# An antibody meets a DUF6894 protein, mutation by mutation

The starting design is an antibody Fv that sits across a helix, a stretch of strand and the neighboring loops of its target, a DUF6894 domain-containing protein from Hyphomicrobiales. Every structure here is a model, and every binding effect is predicted from those models rather than measured.

Target sequence: MPRFHFNVHDGYSKSDHEGTELPDWKAARTEAIRLAGMLILDEAERIAREPDWHMDVADERGLILFRLDLTIVEAPVTQGWR

Starting design: VH: EVQLVQSGAEVKKPGSSVKVSCKASGGTSIYALYSWVRQAPGQGLEWMGGIFVYTGRTNYAQKFQGRVTITADESTSTAYMELSSLRSEDTAVYYCARLIVVPFGETIWGQGTLVTVSS VL: NFMLTQPHSVSESPGKTVTISCTRSSGFSEGDLVYWYQQRPGSAPTTVIYRDDQRASGVPDRFSGSIDSSSNSASLTISGLKTEDEADYYCQSLHTITLIWVFGGGTKLTVL

Predicted structure:
């Protein structure tokens, strides 16, 4: 089975060096979404502050197969509330 | 291949605290979940709480909220459970359990730690 | 708080098939995974089934798990029953986002 590495860019200095064997990239995509759900629950404030929160899922060669982004886009009306 | 080794049996007095350790060997995943489960004599398995090591997020069963503290040390692959204000009904075998969550794998169980609370 | 209901005991003869049920009062959802554990007297639990229907390492293929969402139940099925299968069996649900665990009350399997 191919091995995938789930690398989250959330301000922690942690990399998924071990990786996980999954049947295919569609299975890896589903697991990426599930992991994101756990992280959203656990770290809503960190995610809200992270301007470039994303997850890169790479194969064993380091090729990024897909990227999952989470972005908050503020409406113009909030510009003066800072 | 992954093995969990728990600290030894303890005898405690009511009102005191106990801290049980659980060291994982052969596992290095940053996406580990540790749970603590106890079993009173003749009773079933009872979940106490767990820690998702990546974020340090803890969840505790309502029954133990305020008395249990679960921590982990990533550098030593060791999880800890501390139970305070011990009572005689806390006499049980305390198990740690570990699984990775990407994808969810099989649960690996520690050997158990007997905690006896008596005068 | 959800409950997982298991029969208190089941029994069957060697070579036969037994099924242990595990019913969730609110039903199982996409976010719930079911685990099954075997525990012999004086020993720690060991994993038999994880992720609803996956056999743990070293578990014989005569053990199988399934989910029946129409009846809000999970099942552990043991075919070709052997005397060494006599043990307590627990179902456990795991919520994949909150990571909260719920155990069933356990089922004592007797092999006659």
């Amino acid at each position: 089975m191919p091995r995938f590495h789930f690398n989250v860019h959330d301000g922690y200095s942690k990399s998924d060096h071990e990786g996980t064997e999954l049947p295919d990239w569609k299975a890896a995509r589903t697991e990426a979404i599930r992991l994101a759900g756990m992280l959203i629950l656990d770290e809503a404030e960190r995610i809200a502050r992270e301007p470039d929160w994303h997850m890169d899922v790479a194969d064993e060669r380091g090729l990024i197969l897909f990227r999952l982004d989470l972005t908050i886009v503020e409406a113009p009306v909030t510009q003066g509330w800072r | 291949e992954v093995q969990l080794v728990q600290s030894g049996a303890e005898v405690k007095k009511p009102g005191s605290s106990v801290k049980v350790s659980c060291k994982a060997s052969g596992g290095t995943s940053i996406y580990a979940l540790y749970s603590w489960v106890r079993q009173a004599p003749g009773q079933g398995l009872e979940w106490m709480g767990g820690i998702f090591v990546y974020t340090g997020r803890t969840n505790y069963a309502q029954k133990f909220q305020g008395r249990v503290t679960i921590t982990a040390d990533e550098s030593t692959s060791t999880a800890y459970m501390e139970l305070s204000s011990l009572r005689s009904e806390d006499t049980a075998v305390y198990y740690c359990a570990r699984l990775i969550v990407v994808p969810f794998g099989e649960t690996i169980w520690g050997q158990g730690t007997l905690v006896t609370v008596s005068s | 708080n959800f409950m997982l209901t298991q029969p208190h005991s089941v029994s069957e003869s060697p070579g036969k098939t037994v099924t242990i049920s595990c019913t969730r009062s609110s039903g199982f959802s996409e976010g719930d995974l079911v685990y099954w554990y075997q525990q012999r007297p004086g020993s720690a639990p060991t994993t038999v089934i994880y992720r609803d229907d996956q056999r743990a390492s070293g578990v014989p293929d005569r053990f199988s798990g399934s989910i029946d969402s129409s009846s809000n139940s999970a099942s552990l099925t043991i075919s070709g029953l052997k005397t060494e299968d006599e043990a307590d069996y627990y179902c456990q649900s795991l919520h994949t986002i909150t990571l909260i665990w719920v155990f069933g009350g356990g089922t004592k399997l007797t092999v006659l």

Residues are numbered sequentially along each chain, and the antibody's are marked heavy or light.

The heavy chain supplies most of the interface. In CDR-H1, heavy Y31 lies among target F6, D16 and L35. CDR-H2 reaches from target D10 and K14 to the acidic pair D42 and E43, while CDR-H3 runs between the target's T20 loop and the helix carrying E31, R34, L35 and M38. The light chain's CDR-L3 rests on that helix around target G37, M38 and L41.

Each variant is built on, and compared with, the best design so far, which we call the working design.

## CDR-H2 and the acidic end of the helix

Heavy F52K is predicted to be binding-neutral. The phenylalanine only grazes target L35, L39 and D42, whereas the lysine lies against M38 and D42 and forms a salt bridge with the latter. Heavy V53 gains a backbone hydrogen bond to target K14, and heavy T55 loses its packing against target D42. The new bridge may only repay the cost of pulling charges out of water. The start remains the working design.

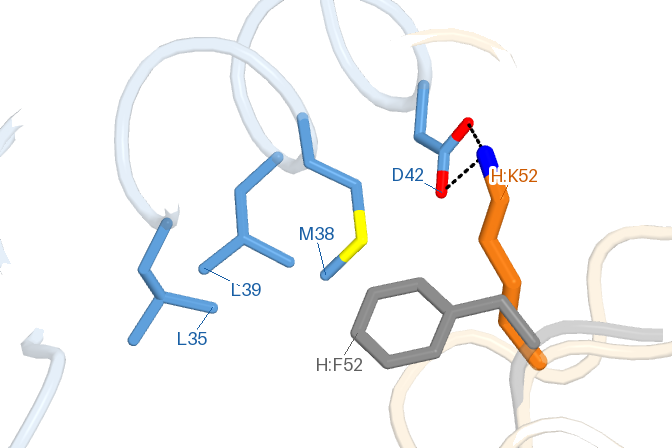
Heavy F52K near target L35, M38, L39 and D42, with the old side chain gray, the new one orange and target residues blue. Dashes in these pictures mark polar contacts in a single prediction; a bond that most other predictions lack is treated as absent in the text.

All told, the variant pairing heavy T55K with heavy R57W is expected to bind no differently. The threonine's hydrogen bond and the arginine's salt bridge to target D42 disappear. Instead, the lysine pairs with target D10 and E43 and touches Y12, while the tryptophan covers L39 and D42. Heavy Y54 also lets go of target K14. This looks like an even trade, and neither mutation is kept.

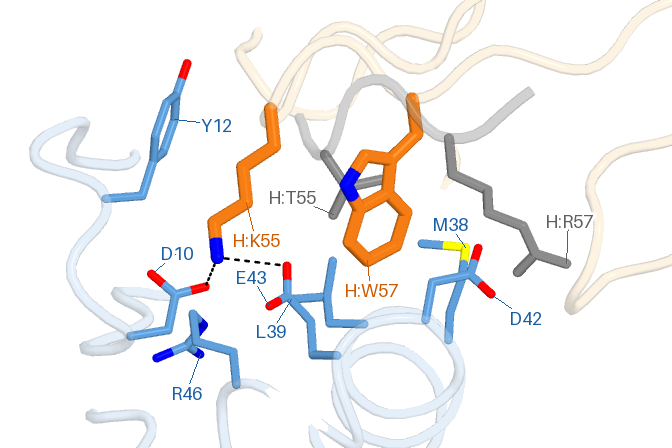
Heavy T55K and R57W with target D10, Y12, L39, D42 and E43.

## CDR-H3 and CDR-H2 on either side of the site

Heavy I100R makes predicted binding stronger. The isoleucine has no consistent contact with the target, but the arginine hydrogen-bonds to the backbone of target G19. That loop also carries the acidic D16 and E18, so a long, positively charged hydrogen-bond donor plausibly suits it. Heavy R100 joins the working design.

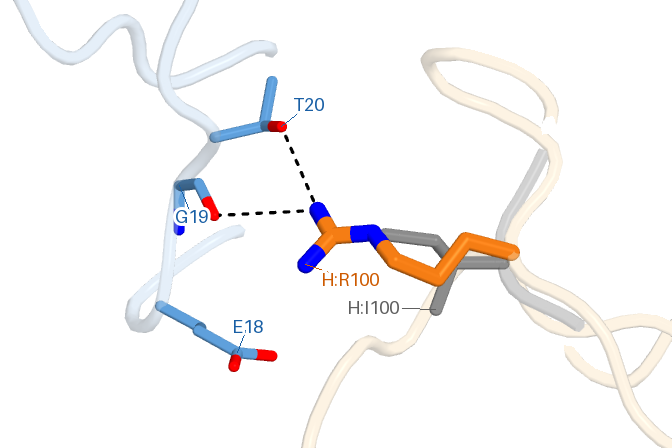
Heavy I100R beside target E18, G19 and T20.

With heavy R57K, binding holds steady in the model. Lysine preserves the arginine's salt bridge and packing with target D42, giving up only a contact with L41. Either positive side chain seems to serve, and the arginine stays.

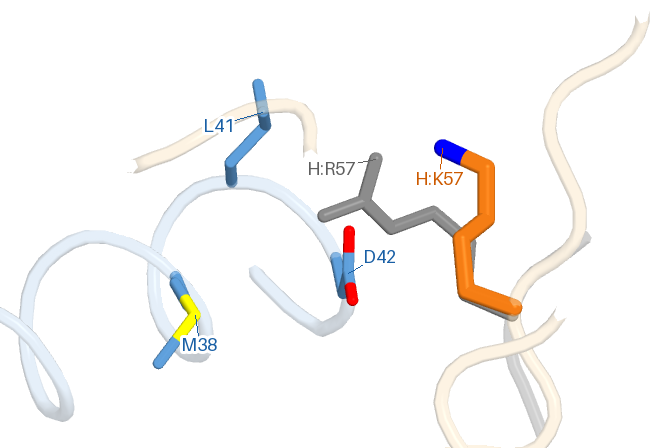
Heavy R57K beside target M38, L41 and D42.

## The light-chain edge

Light T98S is computed to be neutral for binding. Removing the threonine's methyl group ends its contact with target L41, and light I97 comes away from target G37. These peripheral contacts apparently contribute little. The working design is unchanged.

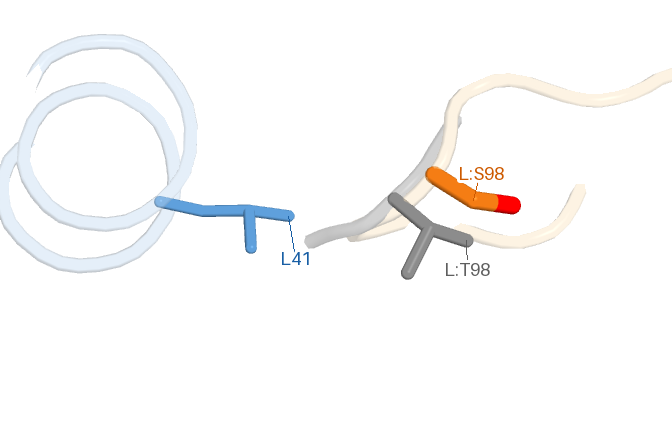
Light T98S next to target L41.

Overall, the light T96Q variant binds about as well as the working design in the model. The threonine rests against target R34, which the longer glutamine merely brushes. Light I97 again loses target G37, while heavy I30 and F52 pick up target K14 and M38, respectively. The mutation is not carried forward.

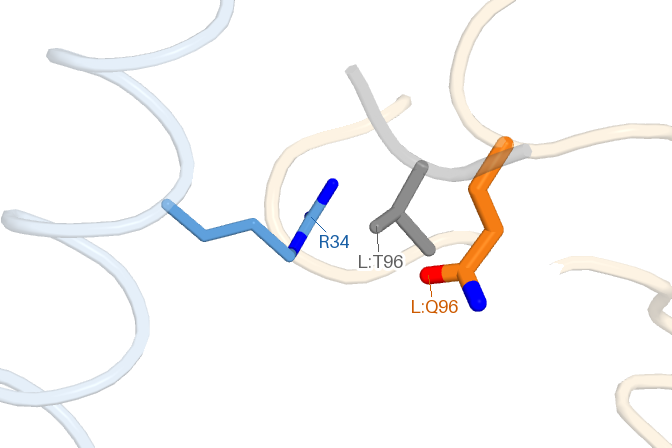
Light T96Q next to target R34.

## The tip of CDR-H3

Heavy P103N strengthens predicted binding. Proline sits against target T20, L22 and E31. Asparagine keeps the L22 and E31 contacts and adds a hydrogen bond from its own backbone to E31. Proline has no backbone NH to donate, so freeing that group may be part of the benefit. The interface also shifts elsewhere: heavy I30, F52 and Y54 gain contacts with target K14, M38 and V8, respectively, as CDR-L3 loses touch with G37 and M38. The working design now carries heavy R100 and N103.

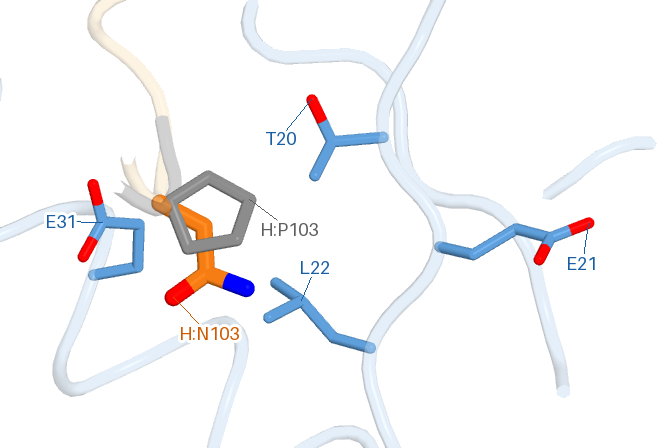
Heavy P103N with target T20, E21, L22 and E31.

Next comes heavy F104W, and modelled binding stays level. The phenylalanine leans on target R34, while the larger tryptophan leans on M38, which light L99 also regains. One patch of helix appears to be worth about as much as the other, so phenylalanine remains.

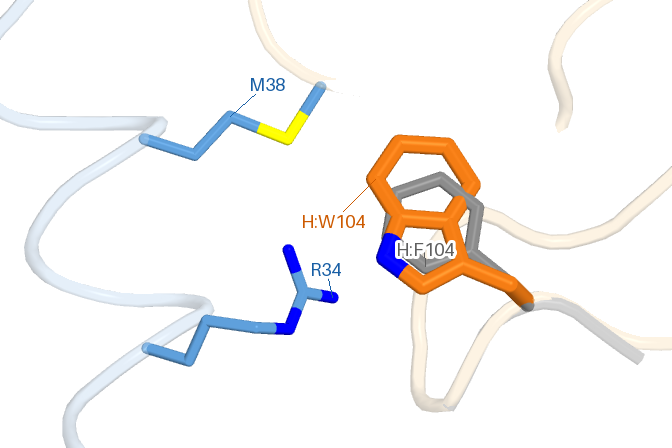
Heavy F104W with target R34 and M38.

## The charged rim

Heavy R57L is binding-neutral by prediction. Leucine still touches target D42 but cannot form the arginine's salt bridge. Heavy T55 also loses its hydrogen bond to target D42, and heavy N103 its packing against target E31. As with the earlier lysine and tryptophan variants, the side chain at heavy position 57 seems to matter little. The working design keeps its arginine.

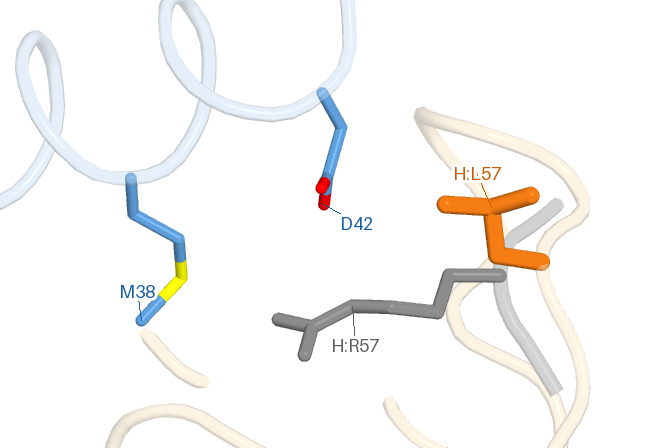
Heavy R57L beside target M38 and D42.

Taken together, heavy S29H and heavy T55R give a variant predicted to bind no differently. Histidine hydrogen-bonds to target E18, which the serine hardly reaches in the working design. Arginine swaps the threonine's hydrogen bond to target D42 for a salt bridge with E43, but it also comes close to the positive target R46. That repulsion may offset the gains, which include a salt bridge from heavy R100 to target E18. Neither mutation is kept.

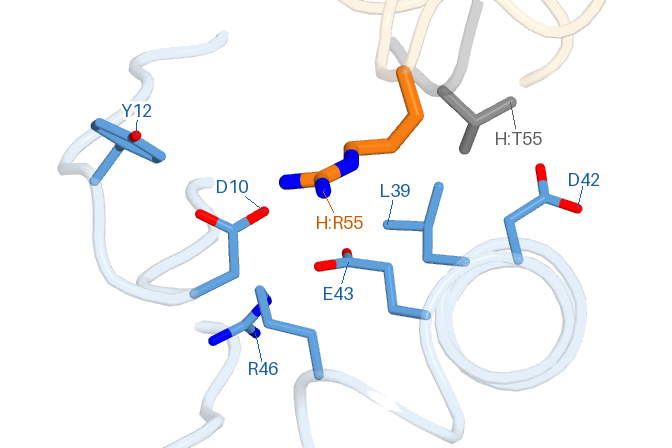
Heavy T55R among target D10, Y12, L39, D42, E43 and R46.

## CDR-H3 and CDR-H1 between loop and helix

Heavy N103D makes predicted binding weaker. Aspartate is nearly the same shape as asparagine, yet it loses target L22 and the backbone hydrogen bond to E31, and simply rests against T20 and E31. Nearby, heavy V101 loses a backbone hydrogen bond to target R34. A negative charge beside a glutamate is the likely problem, and it suggests that a free backbone NH is not enough here. Asparagine stays.

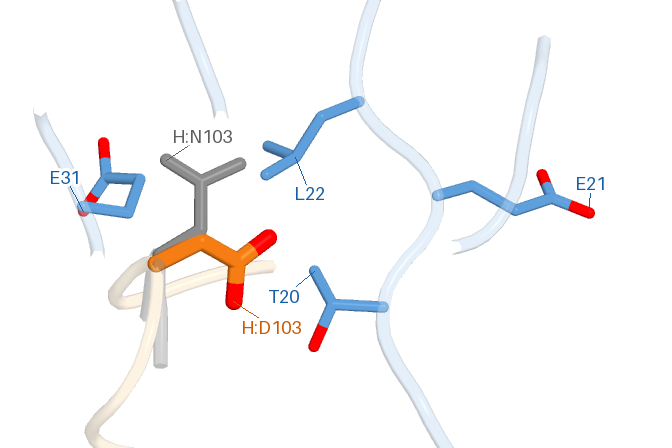
Heavy N103D with target T20, E21, L22 and E31.

With heavy Y31R, binding drops sharply in the model. The tyrosine fits against target F6, D16 and L35 and hydrogen-bonds to the F6 backbone. The arginine variant cannot be placed reliably on the target, so there are no new contacts to interpret. A flexible, charged side chain is probably a poor substitute for a ring in this partly hydrophobic spot. Tyrosine is retained.

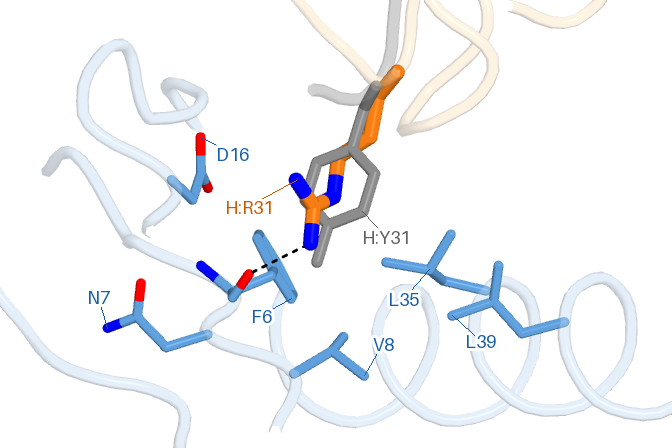
Heavy Y31R with target F6, N7, V8, D16, L35 and L39.

Heavy R100I, a return to the starting residue, is a predicted loss for binding. In the current working design, the arginine forms a salt bridge with target D16, lies along E18 and G19, and hydrogen-bonds to T20 and the G19 backbone. Isoleucine can do none of this polar work and only skims T20. The salt bridge between heavy R98 and target E18 goes too, so the arginine may also help position its neighbors. It stays in place.

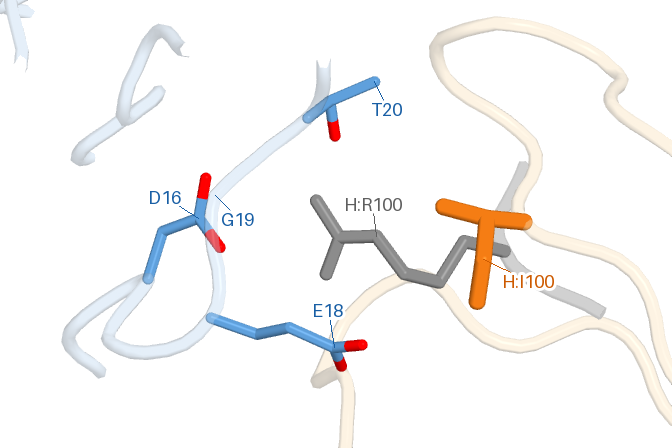
Heavy R100I beside target D16, E18, G19 and T20.

## The hydrophobic face of the helix

On balance, the variant with heavy F52L and heavy Y54I is predicted to bind more strongly. Leucine keeps the phenylalanine's contact with target M38 but not L39. Isoleucine keeps the tyrosine's contacts with target K14 and L39, while giving up V8 and a hydrogen bond to D10. Heavy I30 gains target S15, and CDR-H3 sheds some packing.

These contacts, mostly losses, do not explain the improvement. Smaller aliphatic side chains may seat more comfortably against the helix, but neither mutation is tested alone, so neither can claim the credit. Both enter the working design.

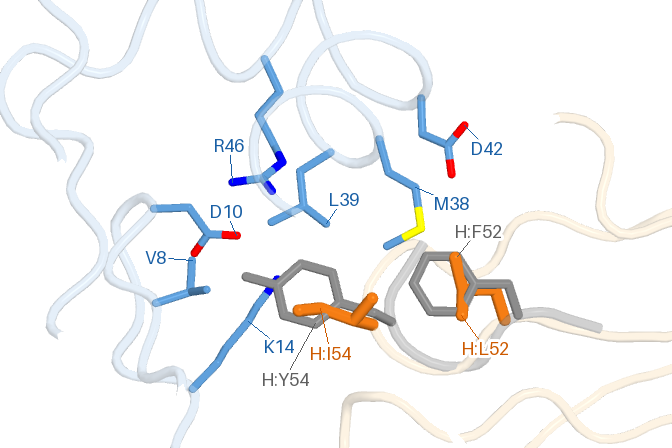
Heavy F52L and Y54I with target V8, D10, K14, M38 and L39.

Heavy V101M weakens computed binding. Valine touches target M38 and makes a backbone hydrogen bond to R34. Methionine reaches both L35 and M38, but the hydrogen bond is gone, and heavy L52 loses its own contact with target M38. The longer side chain may crowd a space that the compact valine already fills. The working design keeps valine.

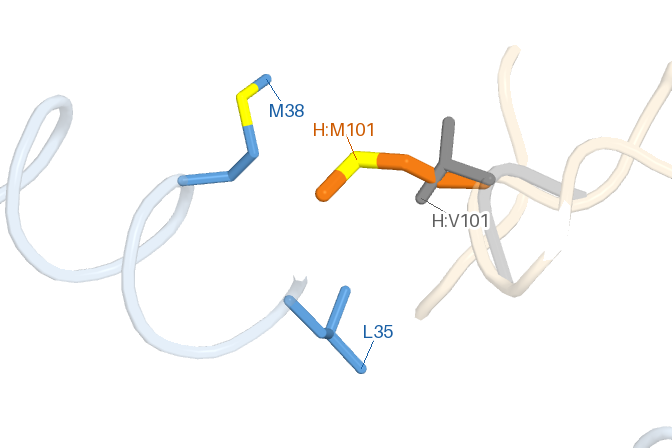
Heavy V101M against target L35 and M38.

## Around the target's acidic loop

Put in heavy R100E, and predicted binding falls steeply. The arginine's salt bridge to target D16 and its hydrogen bonds to G19 and T20 vanish, leaving a negative glutamate close to target E18. Isoleucine merely removes favorable interactions here, whereas glutamate probably adds repulsion as well. The variant is set aside.

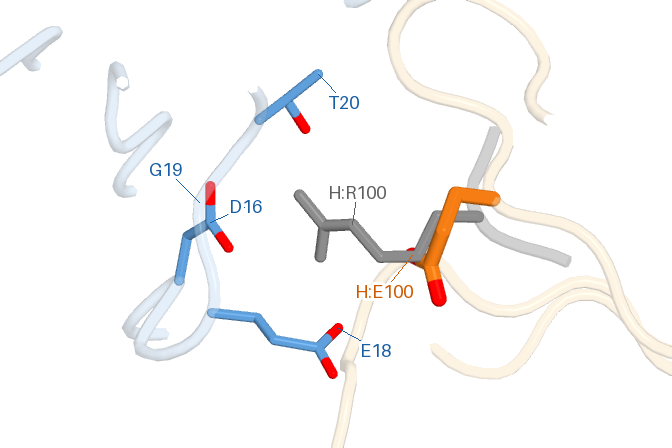
Heavy R100E beside target D16, E18, G19 and T20.

Heavy R57K combined with heavy R100N is a loss for modelled binding. Lysine maintains the salt bridge to target D42. The short, neutral asparagine keeps a hydrogen bond to target T20 but loses D16, E18 and G19, and heavy N103 loses its hold on target L22 and E31. Since heavy R57K alone is neutral in an earlier working design, heavy R100N is the likelier cause. Both arginines remain.

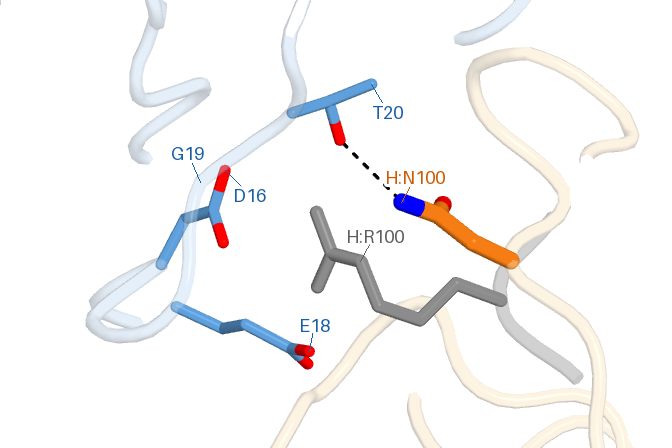
Heavy R100N beside target D16, E18, G19 and T20.

All told, the variant with heavy Y31N and heavy I54T is expected to bind far more weakly. Asparagine makes only glancing contact with target F6, D16 and T20, losing the tyrosine's packing and its hydrogen bond to the F6 backbone. Threonine still touches target L39 and trades packing against K14 for a backbone hydrogen bond. New hydrogen bonds from heavy T28 to target H17 do not make up the difference. The heavy Y31R result points to the missing tyrosine, although this pair does not isolate it. Neither mutation is kept.

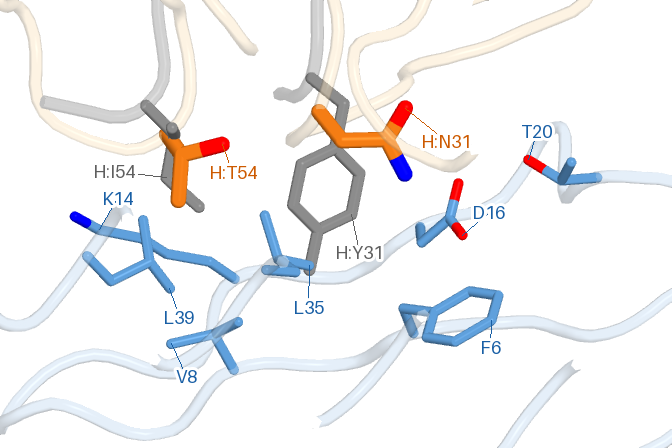
Heavy Y31N and I54T with target F6, K14, D16, T20, L35 and L39.

## The whole interface

The best design overall carries heavy F52L, Y54I, I100R and P103N, with the light chain unchanged. It is predicted to bind far better than the start, and its interface is modelled with confidence.

Final design: VH: EVQLVQSGAEVKKPGSSVKVSCKASGGTSIYALYSWVRQAPGQGLEWMGGILVITGRTNYAQKFQGRVTITADESTSTAYMELSSLRSEDTAVYYCARLRVVNFGETIWGQGTLVTVSS VL: NFMLTQPHSVSESPGKTVTISCTRSSGFSEGDLVYWYQQRPGSAPTTVIYRDDQRASGVPDRFSGSIDSSSNSASLTISGLKTEDEADYYCQSLHTITLIWVFGGGTKLTVL

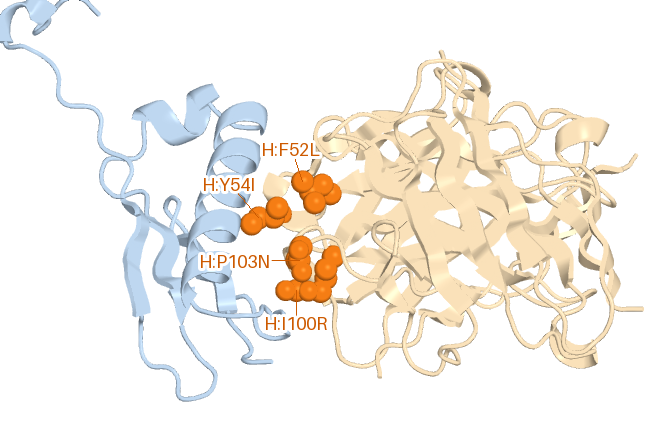
The final complex, with the target pale blue, the antibody pale orange and side chains that differ from the start shown as orange spheres.

The predictions favor a binder anchored by CDR-H1 and CDR-H3. At heavy 31 they favor tyrosine, with its ring against target F6 and L35 and a hydrogen bond to the strand's backbone. At heavy 100 they favor arginine, which has the reach, charge and hydrogen-bond donors to engage the target loop from D16 to T20. Along the helix, they prefer a compact valine at heavy 101, a neutral asparagine at heavy 103 beside target E31, and leucine and isoleucine as a pair at heavy 52 and 54, over target M38 and L39.

The rim is more forgiving. The mutations tried at heavy 55, 57 and 104 and in CDR-L3 appear to matter little, and new salt bridges to target D42 or E43 bring no predicted gain. What the predictions warn against is replacing the tyrosine at heavy 31, swapping the arginine at heavy 100 for something short or nonpolar, lengthening heavy 101 to methionine, or placing an acid at heavy 100 or 103, where the target is already negative.